The binder covered a surface of loops and a few strand residues on a pentapeptide repeat-containing protein from Bradymonadaceae. This surface was largely polar and rich in acidic side chains, with a small patch of valine and leucine.

Target: MDLPVFEGEVYERQDFSNGQSIGGEPYFRGEFYTCTFRDCDFNAADLSGVSFSDCTFEGCNLSVAKLDGTRLQDVYFKNCKLVGVDFSICGDFAFSVKFEQSNLHLASFWSKVMKRTQFIDCELIETNFTESDLSRSTFKDCDLSQAIFASTNLERADFRSARNFAIDPASNRVKKAKFSSTELAGLLYQFDLEIE

Starting antibody Fv: VH: QVQLVQSGAEVKKPGASVKVSCKASGYTLEKSILGWFRQAPGQGLEWIGDIIHEVGYTNYNEIFKGKATMTADTSTNTAYMELSSLRSEDTAVYYCSRDNGAIGYQYWGQGTLVTVSS VL: DIQMTQRPDSLSASVGDRVTMSCKSSQSLGNSSSLPNRLTWYQQKPGQPPKLLIYWASNRASGVPDRFSGSGSGTDFTFTISSLQPEDIATYYCQNSYRYPYTFGQGTKVEIK

The predicted pose of the binder on its target:
């Protein structure tokens, strides 16, 4: 079934949390190109099968939104709440996202290919990166408390300003990843060291 | 349409526990961020914490860790906040509020006065 | 933790007056000039829960009268009632909504002369 197309639109202060839709559609559906969603509520919204390309979400709540088969291509999340969002079930084709000042507590990127992804000033608490490809990605000013890195490709990733990470170098690919020389304790957590 | 109705006032002795309820209507409580706050008589507000019950998300203000426990009952669309080991300093009006993420804490319960006295 | 300080603690004004109060945070409530500062203003009338008036420093919530406005950035914020009405008697609070724990100012009480 063909999806309706929306291009260059700005949606402000819309409440999509209760199955509201756009363009006279029976539920939230469409292909969105170069659209901006500002101050919108997508809490628990069913975004299954929706496509977003070159879109910006600013000040939105997408906590526990359903992303089954959702396509995210060059999507920028600014100042968003994304608590408990499962990105692992998004469509794999051209998956590309950027996060700034966003809360990703309990979000999952399990097995996602997301090279060169930027996380800027984000809360990545208990975020699951298991089996993801984050090579050359940046974690600038991020809180990684209890973030899960298992079988994760972190080659050339930048952690120089990241905090509270725990990454086992033996179980992750960390070749040429960047760390602050004063914040290396997170690479040694598996040894239960007393570090002062 | 969104409405939060809290349980009635409570009088407790020091050392006891209290459980304040917050029944939601107009939305599915466990899928949204619900915040808890308190306000001592004549004082400003303190944030206790946030919960999204469906995904096991809790985020407590450090001063309430071990003191407050936030839970929910999905079958009754009701949230609970339990305070343990009550002291006279815990005398306050307690509020629940739904965080409308784009705007913040827009929908508030009417408040529950908890009085701790001997 | 980000501390929020409001001034004045209280004020008295006549109906129709312009009322201004300030809120100062111990840290910036945003990390970039291109992103809105995460500062919220509430009104609380006696015996009532808080009512959200302004979010992100300057955006009025739906249904909030035009006489209420907010401004400022970084650590310095201002709340203004352009023409005070009798129903505006309340205590006004600012809130850090940028970083956990969320914290509130001590309030500014507004009274009619």
């Amino acid at each position: 079934m063909d999806l309706p197309v929306f291009e260059g639109e700005v949606y402000e202060r819309q409440d999509f949390s209760n199955g509201q839709s756009i363009g006279g559609e029976p539920y939230f559906r469409g292909e969105f190109y170069t659209c901006t969603f500002r101050d919108c509520d997508f809490n628990a919204a069913d975004l299954s099968g929706v496509s977003f390309s070159d879109c910006t979400f600013e000040g939105c709540n997408l906590s526990v939104a359903k992303l089954d088969g959702t396509r995210l291509q060059d999507v920028y999340f600014k100042n968003c709440k994304l608590v408990g969002v499962d990105f692992s079930i998004c469509g794999d084709f051209a998956f590309s996202v950027k996060f700034e000042q966003s809360n990703l507590h309990l979000a999952s990127f399990w097995s996602k290919v997301m090279k060169r992804t930027q996380f800027i000033d984000c809360e990545l608490i208990e975020t699951n990166f298991t089996e993801s490809d984050l090579s050359r990605s940046t974690f600038k000013d991020c809180d990684l408390s209890q973030a899960i890195f298992a079988s994760t490709n972190l080659e050339r990733a930048d952690f120089r300003s990241a905090r509270n990470f725990a990454i086992d170098p033996a179980s992750n690919r960390v070749k040429k990843a960047k760390f602050s020389s004063t914040e290396l304790a997170g690479l040694l957590y598996q040894f239960d060291l007393e570090i002062e | 349409q969104v409405q939060l109705v809290q349980s009635g006032a409570e009088v407790k002795k020091p050392g006891a526990s209290v459980k304040v309820s917050c029944k939601a209507s107009g939305y599915t409580l466990e899928k949204s961020i619900l915040g808890w706050f308190r306000q001592a008589p004549g004082q400003g507000l303190e944030w206790i914490g946030d919960i999204i019950h469906e995904v096991g998300y809790t985020n407590y203000n450090e001063i309430f860790k071990g003191k407050a426990t936030m839970t929910a009952d999905t079958s009754t669309n009701t949230a609970y906040m339990e305070l343990s080991s009550l002291r006279s300093e815990d005398t306050a009006v307690y509020y629940c509020s739904r965080d409308n993420g784009a705007i913040g804490y827009q929908y508030w319960g009417q408040g529950t006065l908890v009085t701790v006295s001997s | 933790d980000i501390q929020m300080t409001q001034r004045p603690d209280s004020l008295s004004a006549s109906v129709g007056d312009r009322v201004t109060m300030s809120c100062k945070s111990s840290q910036s409530l945003g990390n970039s000039s291109s992103l809105p500062n995460r500062l919220t203003w509430y009104q609380q009338k006696p015996g009532q829960p808080p009512k959200l008036l302004i979010y992100w420093a300057s955006n009025r919530a739906s249904g909030v009268p035009d006489r209420f406005s907010g401004s400022g950035s970084g650590t310095d914020f201002t709340f203004t009632i352009s023409s005070l009405q009798p129903e505006d008697i309340a205590t006004y609070y600012c809130q850090n909504s940028y970083r956990y724990p969320y914290t509130f100012g001590q309030g500014t009480k507004v009274e009619i002369k």

Numbering runs sequentially along each chain. Binder residues are marked heavy or light, and unmarked residues belong to the target. All structures and outcomes were computed: each verdict came from a score for a predicted interface, with no experiment behind it.

## Design 1: heavy N100H + light N31H

This pair was disfavored by the calculation relative to the starting design. In CDR-L1, light Asn31 had packed against the target's Gln101 and Asp121 and hydrogen-bonded to the latter, whereas histidine only rested against Asp121. Heavy position 100, in CDR-H3, stayed peripheral, but heavy Arg98 lost its salt bridge to Asp41. Either loss may have mattered.

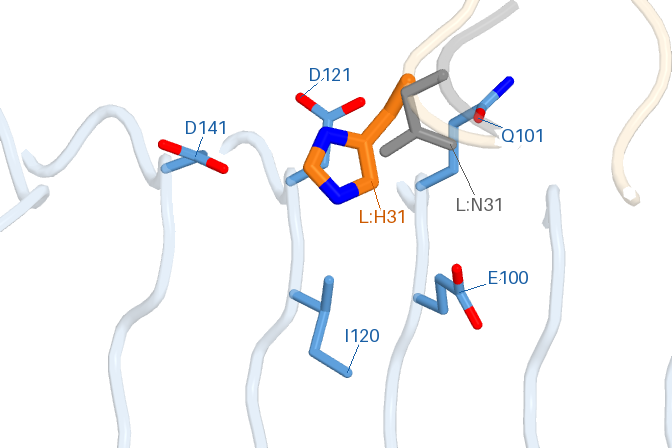
Light N31H near Gln101 and Asp121, with the old side chain in gray, the new one in orange and target residues in blue. The close-ups each come from a single predicted structure, whose polar contacts are dashed; the text follows the consensus of the predictions, so the two can differ.

## Design 2: light N31P + L35F

By the score, these CDR-L1 mutations were far inferior to the start, and no reliable binding arrangement emerged. Proline could not donate the hydrogen bond that light Asn31 had given Asp121. Phenylalanine may also have fitted poorly where light Leu35 had lain against Lys78, Glu100 and Gln101.

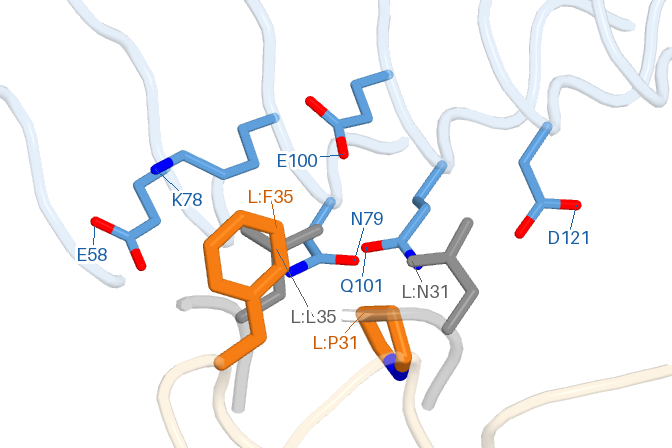
Light N31P + L35F with target Lys78, Glu100, Gln101 and Asp121.

## Design 3: heavy I52F

The calculation strongly disfavored this single CDR-H2 mutation. Heavy Ile52 had packed against Val83 in the target's hydrophobic patch, but with phenylalanine the complex could not be modelled with confidence. Both side chains are nonpolar, so the ring's size or shape was the likely obstacle.

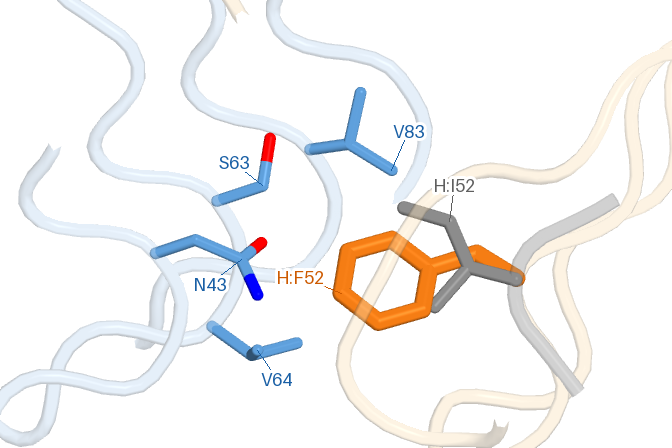
Heavy I52F beside target Val64 and Val83.

## Design 4: heavy Y57N + light N31H

This design scored about level with the start, which remained the best design so far. The antibody, however, sat differently. Heavy Tyr57 of CDR-H2 had covered Val83, His105 and Leu106, while its replacement met Asn43 and hydrogen-bonded to Asn61. Light His31 lay against Ser48 and Asp68, so the tie said little about either mutation at the original site.

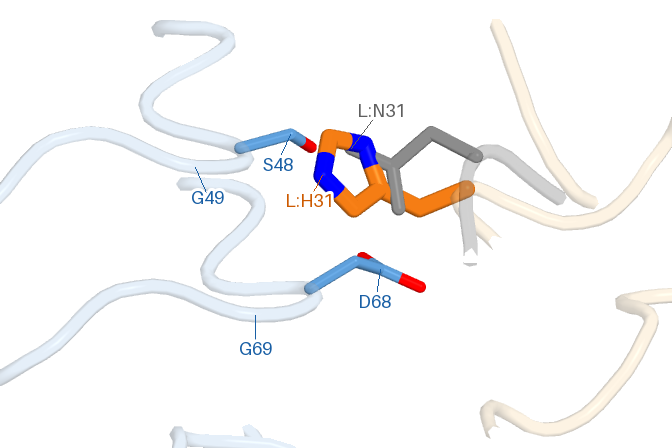
Light N31H near target Ser48 and Asp68, with the old binder laid onto the new pose.

## Design 5: heavy V55W + light R38L

The combination was far inferior by the score and left the antibody's placement uncertain. Heavy Val55, in CDR-H2, had made a compact contact with Val64, which tryptophan may have crowded. Leucine at light 38, in CDR-L1, could not reproduce the arginine's hydrogen bond to Asn79. Their separate costs were unresolved.

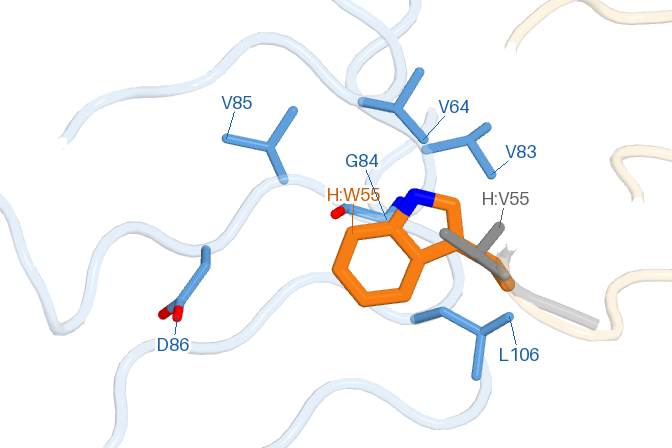
Heavy V55W near target Val64, Val83 and Leu106, with the variant laid onto the earlier design's pose.

## Design 6: light Y100F

Removing this CDR-L3 hydroxyl was favored by the calculation, and the design became the best so far. Both rings packed against the target's Glu123, so the contacts did not explain the gain. Possibly the hydroxyl had been partly shielded from water without finding a good partner.

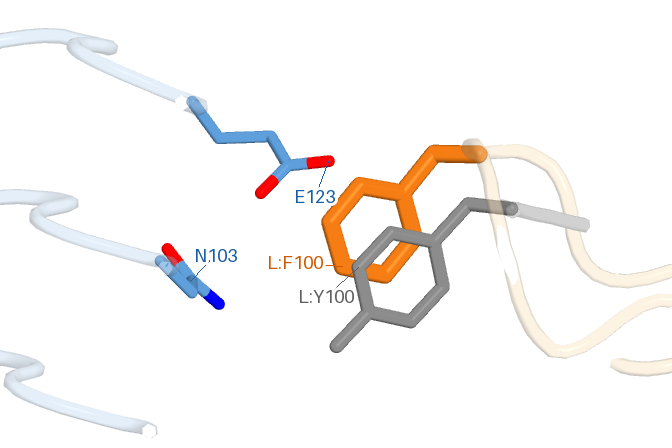
Light Y100F with target Asn103 and Glu123.

## Design 7: light N31S + R38Q

Added to light Y100F, this pair was superior by the score and was kept. In the preceding model, light Asn31 had touched Asp121 and hydrogen-bonded to Asp141. The shorter serine bonded to both Gln101 and Asp121, and its backbone also engaged Gln101. Light Gln38 only grazed Asn79 and Gln101, giving up the arginine's bond to Asn79.

The heavy Arg98 salt bridge to Asp41 and a bond from light Ser32 to Glu100 also disappeared. The serine's network plausibly outweighed these losses, although neither mutation was tested alone.

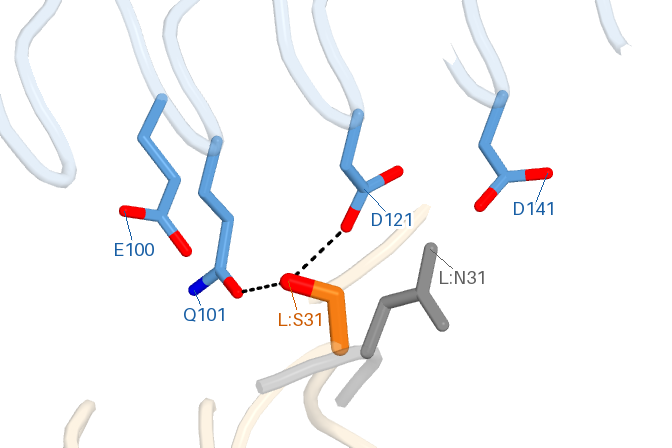
Light N31S among target Glu100, Gln101, Asp121 and Asp141.

## Design 8: light Q38L + F100Y

Against Design 7, the calculation disfavored these mutations. Yet light Leu38 packed more closely against Asn79 and Gln101, the restored light Tyr100 hydrogen-bonded to Asn103, and the light Pro36 backbone bonded to Gln101. The added contacts did not account for the decline. Covering polar amides with leucine may have been costly, and tyrosine had already fared worse than phenylalanine.

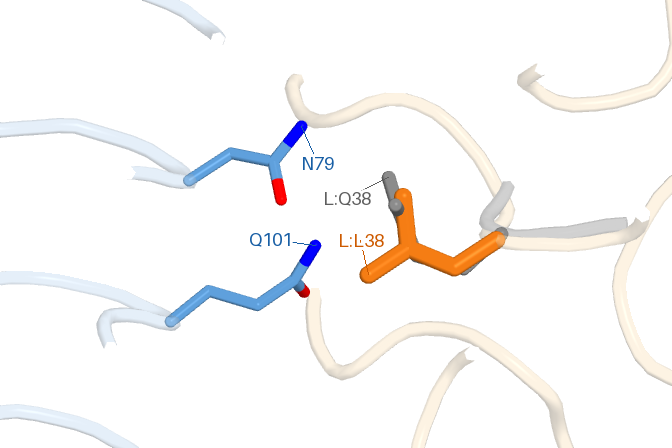
Light Q38L beside target Asn79 and Gln101.

## Design 9: light S34D + N37P

These CDR-L1 mutations proved superior to Design 7 by the score and were carried forward. Neither position touched the target consistently, before or after. Between them, light Leu35 exchanged its contact with Glu100 for one with Asn79. The benefit was probably indirect, perhaps because proline restricted the loop to a useful shape, though the aspartate could also have contributed.

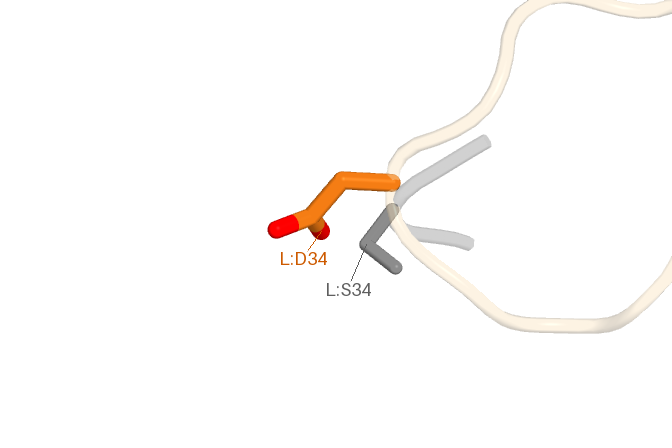
Light S34D, with no target residue close enough to be drawn.

## Design 10: heavy E54D + light L35H

This design was strongly disfavored by the calculation compared with Design 9. Light Leu35 had spanned Glu58, Lys78, Asn79 and Gln101. Histidine gained a hydrogen bond to Asn79 but left Gln101, and light Ser31 lost its bonds to Gln101 and its packing on Asp121. Shortening heavy Glu54, in CDR-H2, removed only a faint contact with Val64, so the disturbance of CDR-L1 seemed the likelier cause.

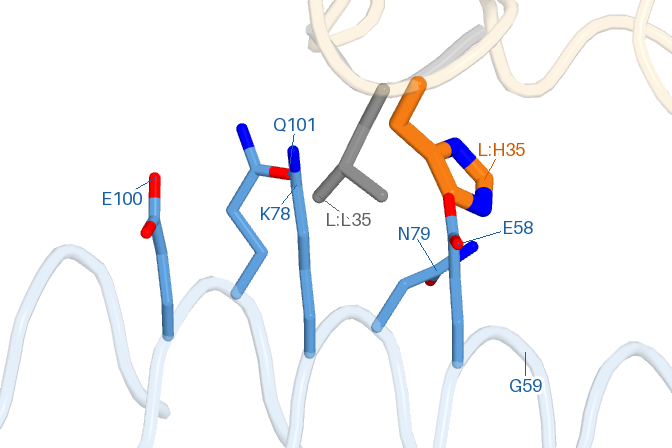
Light L35H among target Glu58, Lys78, Asn79 and Gln101.

## Design 11: heavy D99E + light L35W

The score placed this pair below Design 9. In CDR-H3, the longer heavy Glu99 preserved the salt bridge to Lys81 and added packing, but the heavy Gly101 backbone lost its bond to that lysine. Light Trp35 reached Gly59 while letting go of Gln101. Each larger side chain may have upset a close fit.

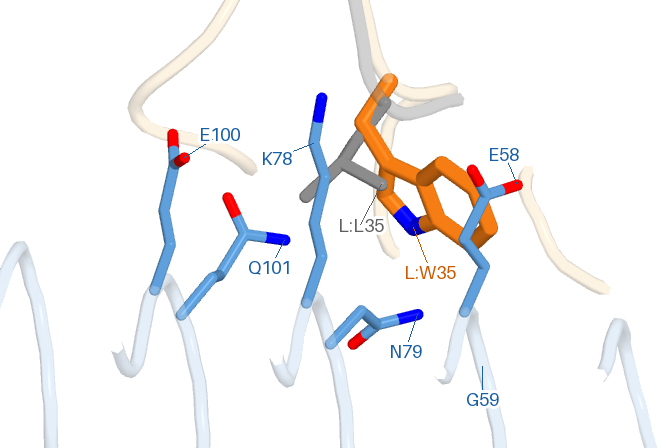
Light L35W with target Glu58, Gly59, Lys78, Asn79 and Gln101.

## Design 12: heavy G56V + G101H

Replacing both glycines was far inferior by the score, and no dependable complex was predicted. Heavy Gly56, in CDR-H2, had brushed Leu106, and heavy Gly101 had bonded to Lys81 through its backbone. Glycine permits tight turns and close approach, either of which a side chain could have prevented.

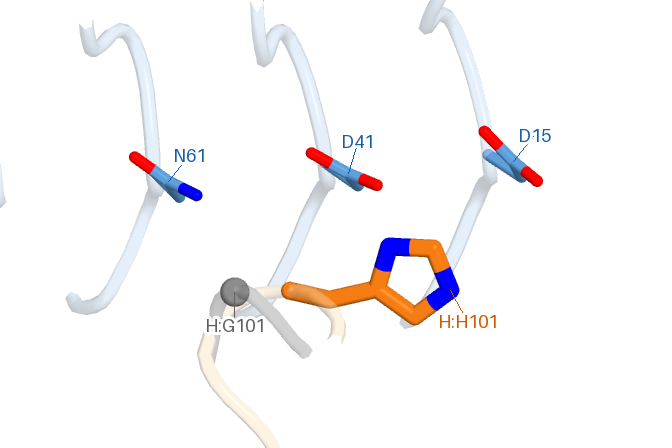
Heavy G101H near target Asp15, Asp41 and Asn61.

## Design 13: light L35Q + R99H

The calculation strongly disfavored this pair relative to Design 9. Light Gln35 hydrogen-bonded to Glu100 and Gln101 but retained only Lys78 among leucine's packing partners. In CDR-L3, the salt bridge from light Arg99 to Asp121 became a hydrogen bond from a histidine, which is usually uncharged. Light Ser31 also lost its backbone bond to Gln101, and light Trp56 left Asp39. The new hydrogen bonds apparently could not replace the lost packing and charge pairing.

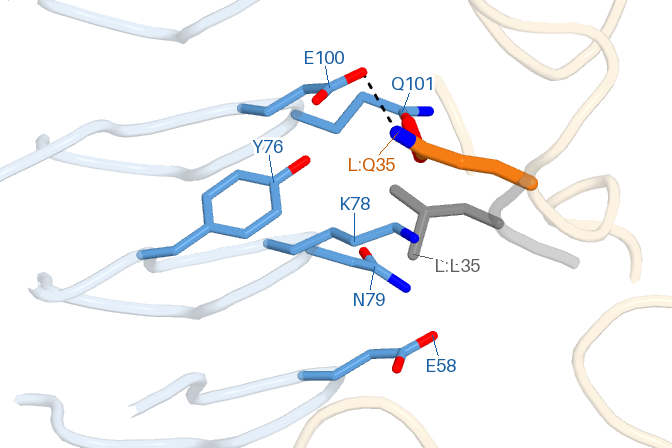
Light L35Q among target Lys78, Glu100 and Gln101.

## Design 14: heavy V55I + A102S

These mutations were essentially neutral by the score and were not retained. Heavy Ile55 extended the valine's contact with Val64 to include Val83. In CDR-H3, heavy Ser102 kept the alanine's packing against Asp39 and added a hydrogen bond. The modest enlargements seemed tolerated together, without a net benefit.

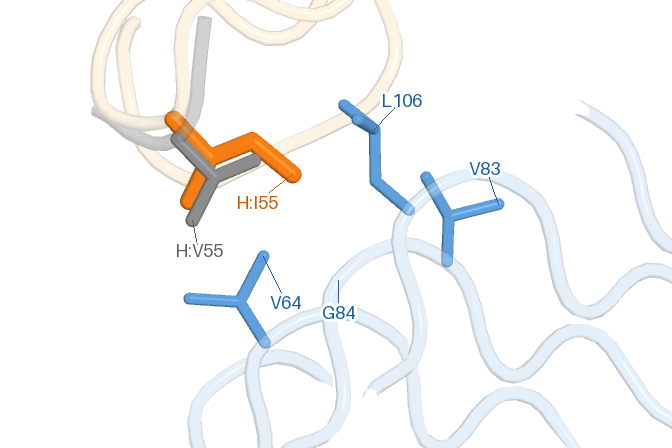
Heavy V55I beside target Val64 and Val83.

## The resulting interface

Design 9 was the best overall, carrying light N31S + S34D + N37P + R38Q + Y100F. It was far superior to the start by the score, and its interface was predicted with confidence.

Final design: VH: QVQLVQSGAEVKKPGASVKVSCKASGYTLEKSILGWFRQAPGQGLEWIGDIIHEVGYTNYNEIFKGKATMTADTSTNTAYMELSSLRSEDTAVYYCSRDNGAIGYQYWGQGTLVTVSS VL: DIQMTQRPDSLSASVGDRVTMSCKSSQSLGSSSDLPPQLTWYQQKPGQPPKLLIYWASNRASGVPDRFSGSGSGTDFTFTISSLQPEDIATYYCQNSYRFPYTFGQGTKVEIK

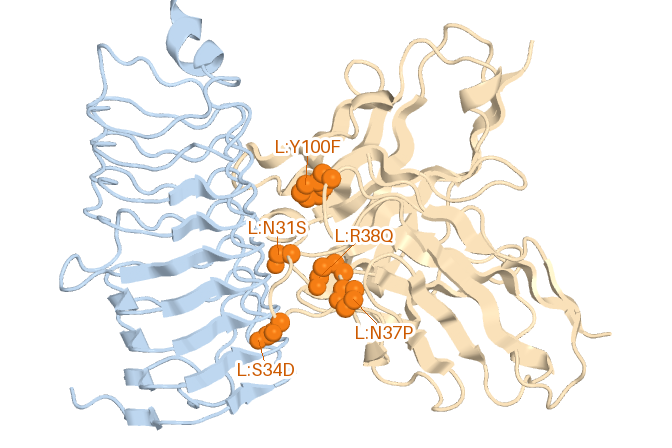
The final complex, with the target in pale blue, the binder in pale orange and side chains that differ from the start as orange spheres.

On the heavy chain, the predictions favored compact aliphatic residues at 52 and 55 against Val64 and Val83, with heavy Tyr57 covering Val83, His105 and Leu106. Heavy Asp99 and Gly101 held Lys81, while heavy Lys31 and Ser32, never varied, bonded to Asn43.

On the light chain, they favored a small hydrogen-bonding serine at 31 near Gln101, leucine at 35 across Glu58, Lys78, Asn79 and Gln101, and a positive arginine at 99 opposite Asp121. Polar light Gln38 bonded to Asn79 in the final model. Phenylalanine was preferred to tyrosine at light 100, and light Asp34 with Pro37 helped without steady contact. The unchanged light Tyr55 and Trp56 engaged Asp39, and light Tyr98 bonded to Asp121.

The predictions argued against an aromatic ring at heavy 52. With less certainty, because the mutations came in pairs, they also discouraged tryptophan at heavy 55, replacing the glycines at heavy 56 and 101, removing the charge at light 99, and putting aromatic or polar residues at light 35.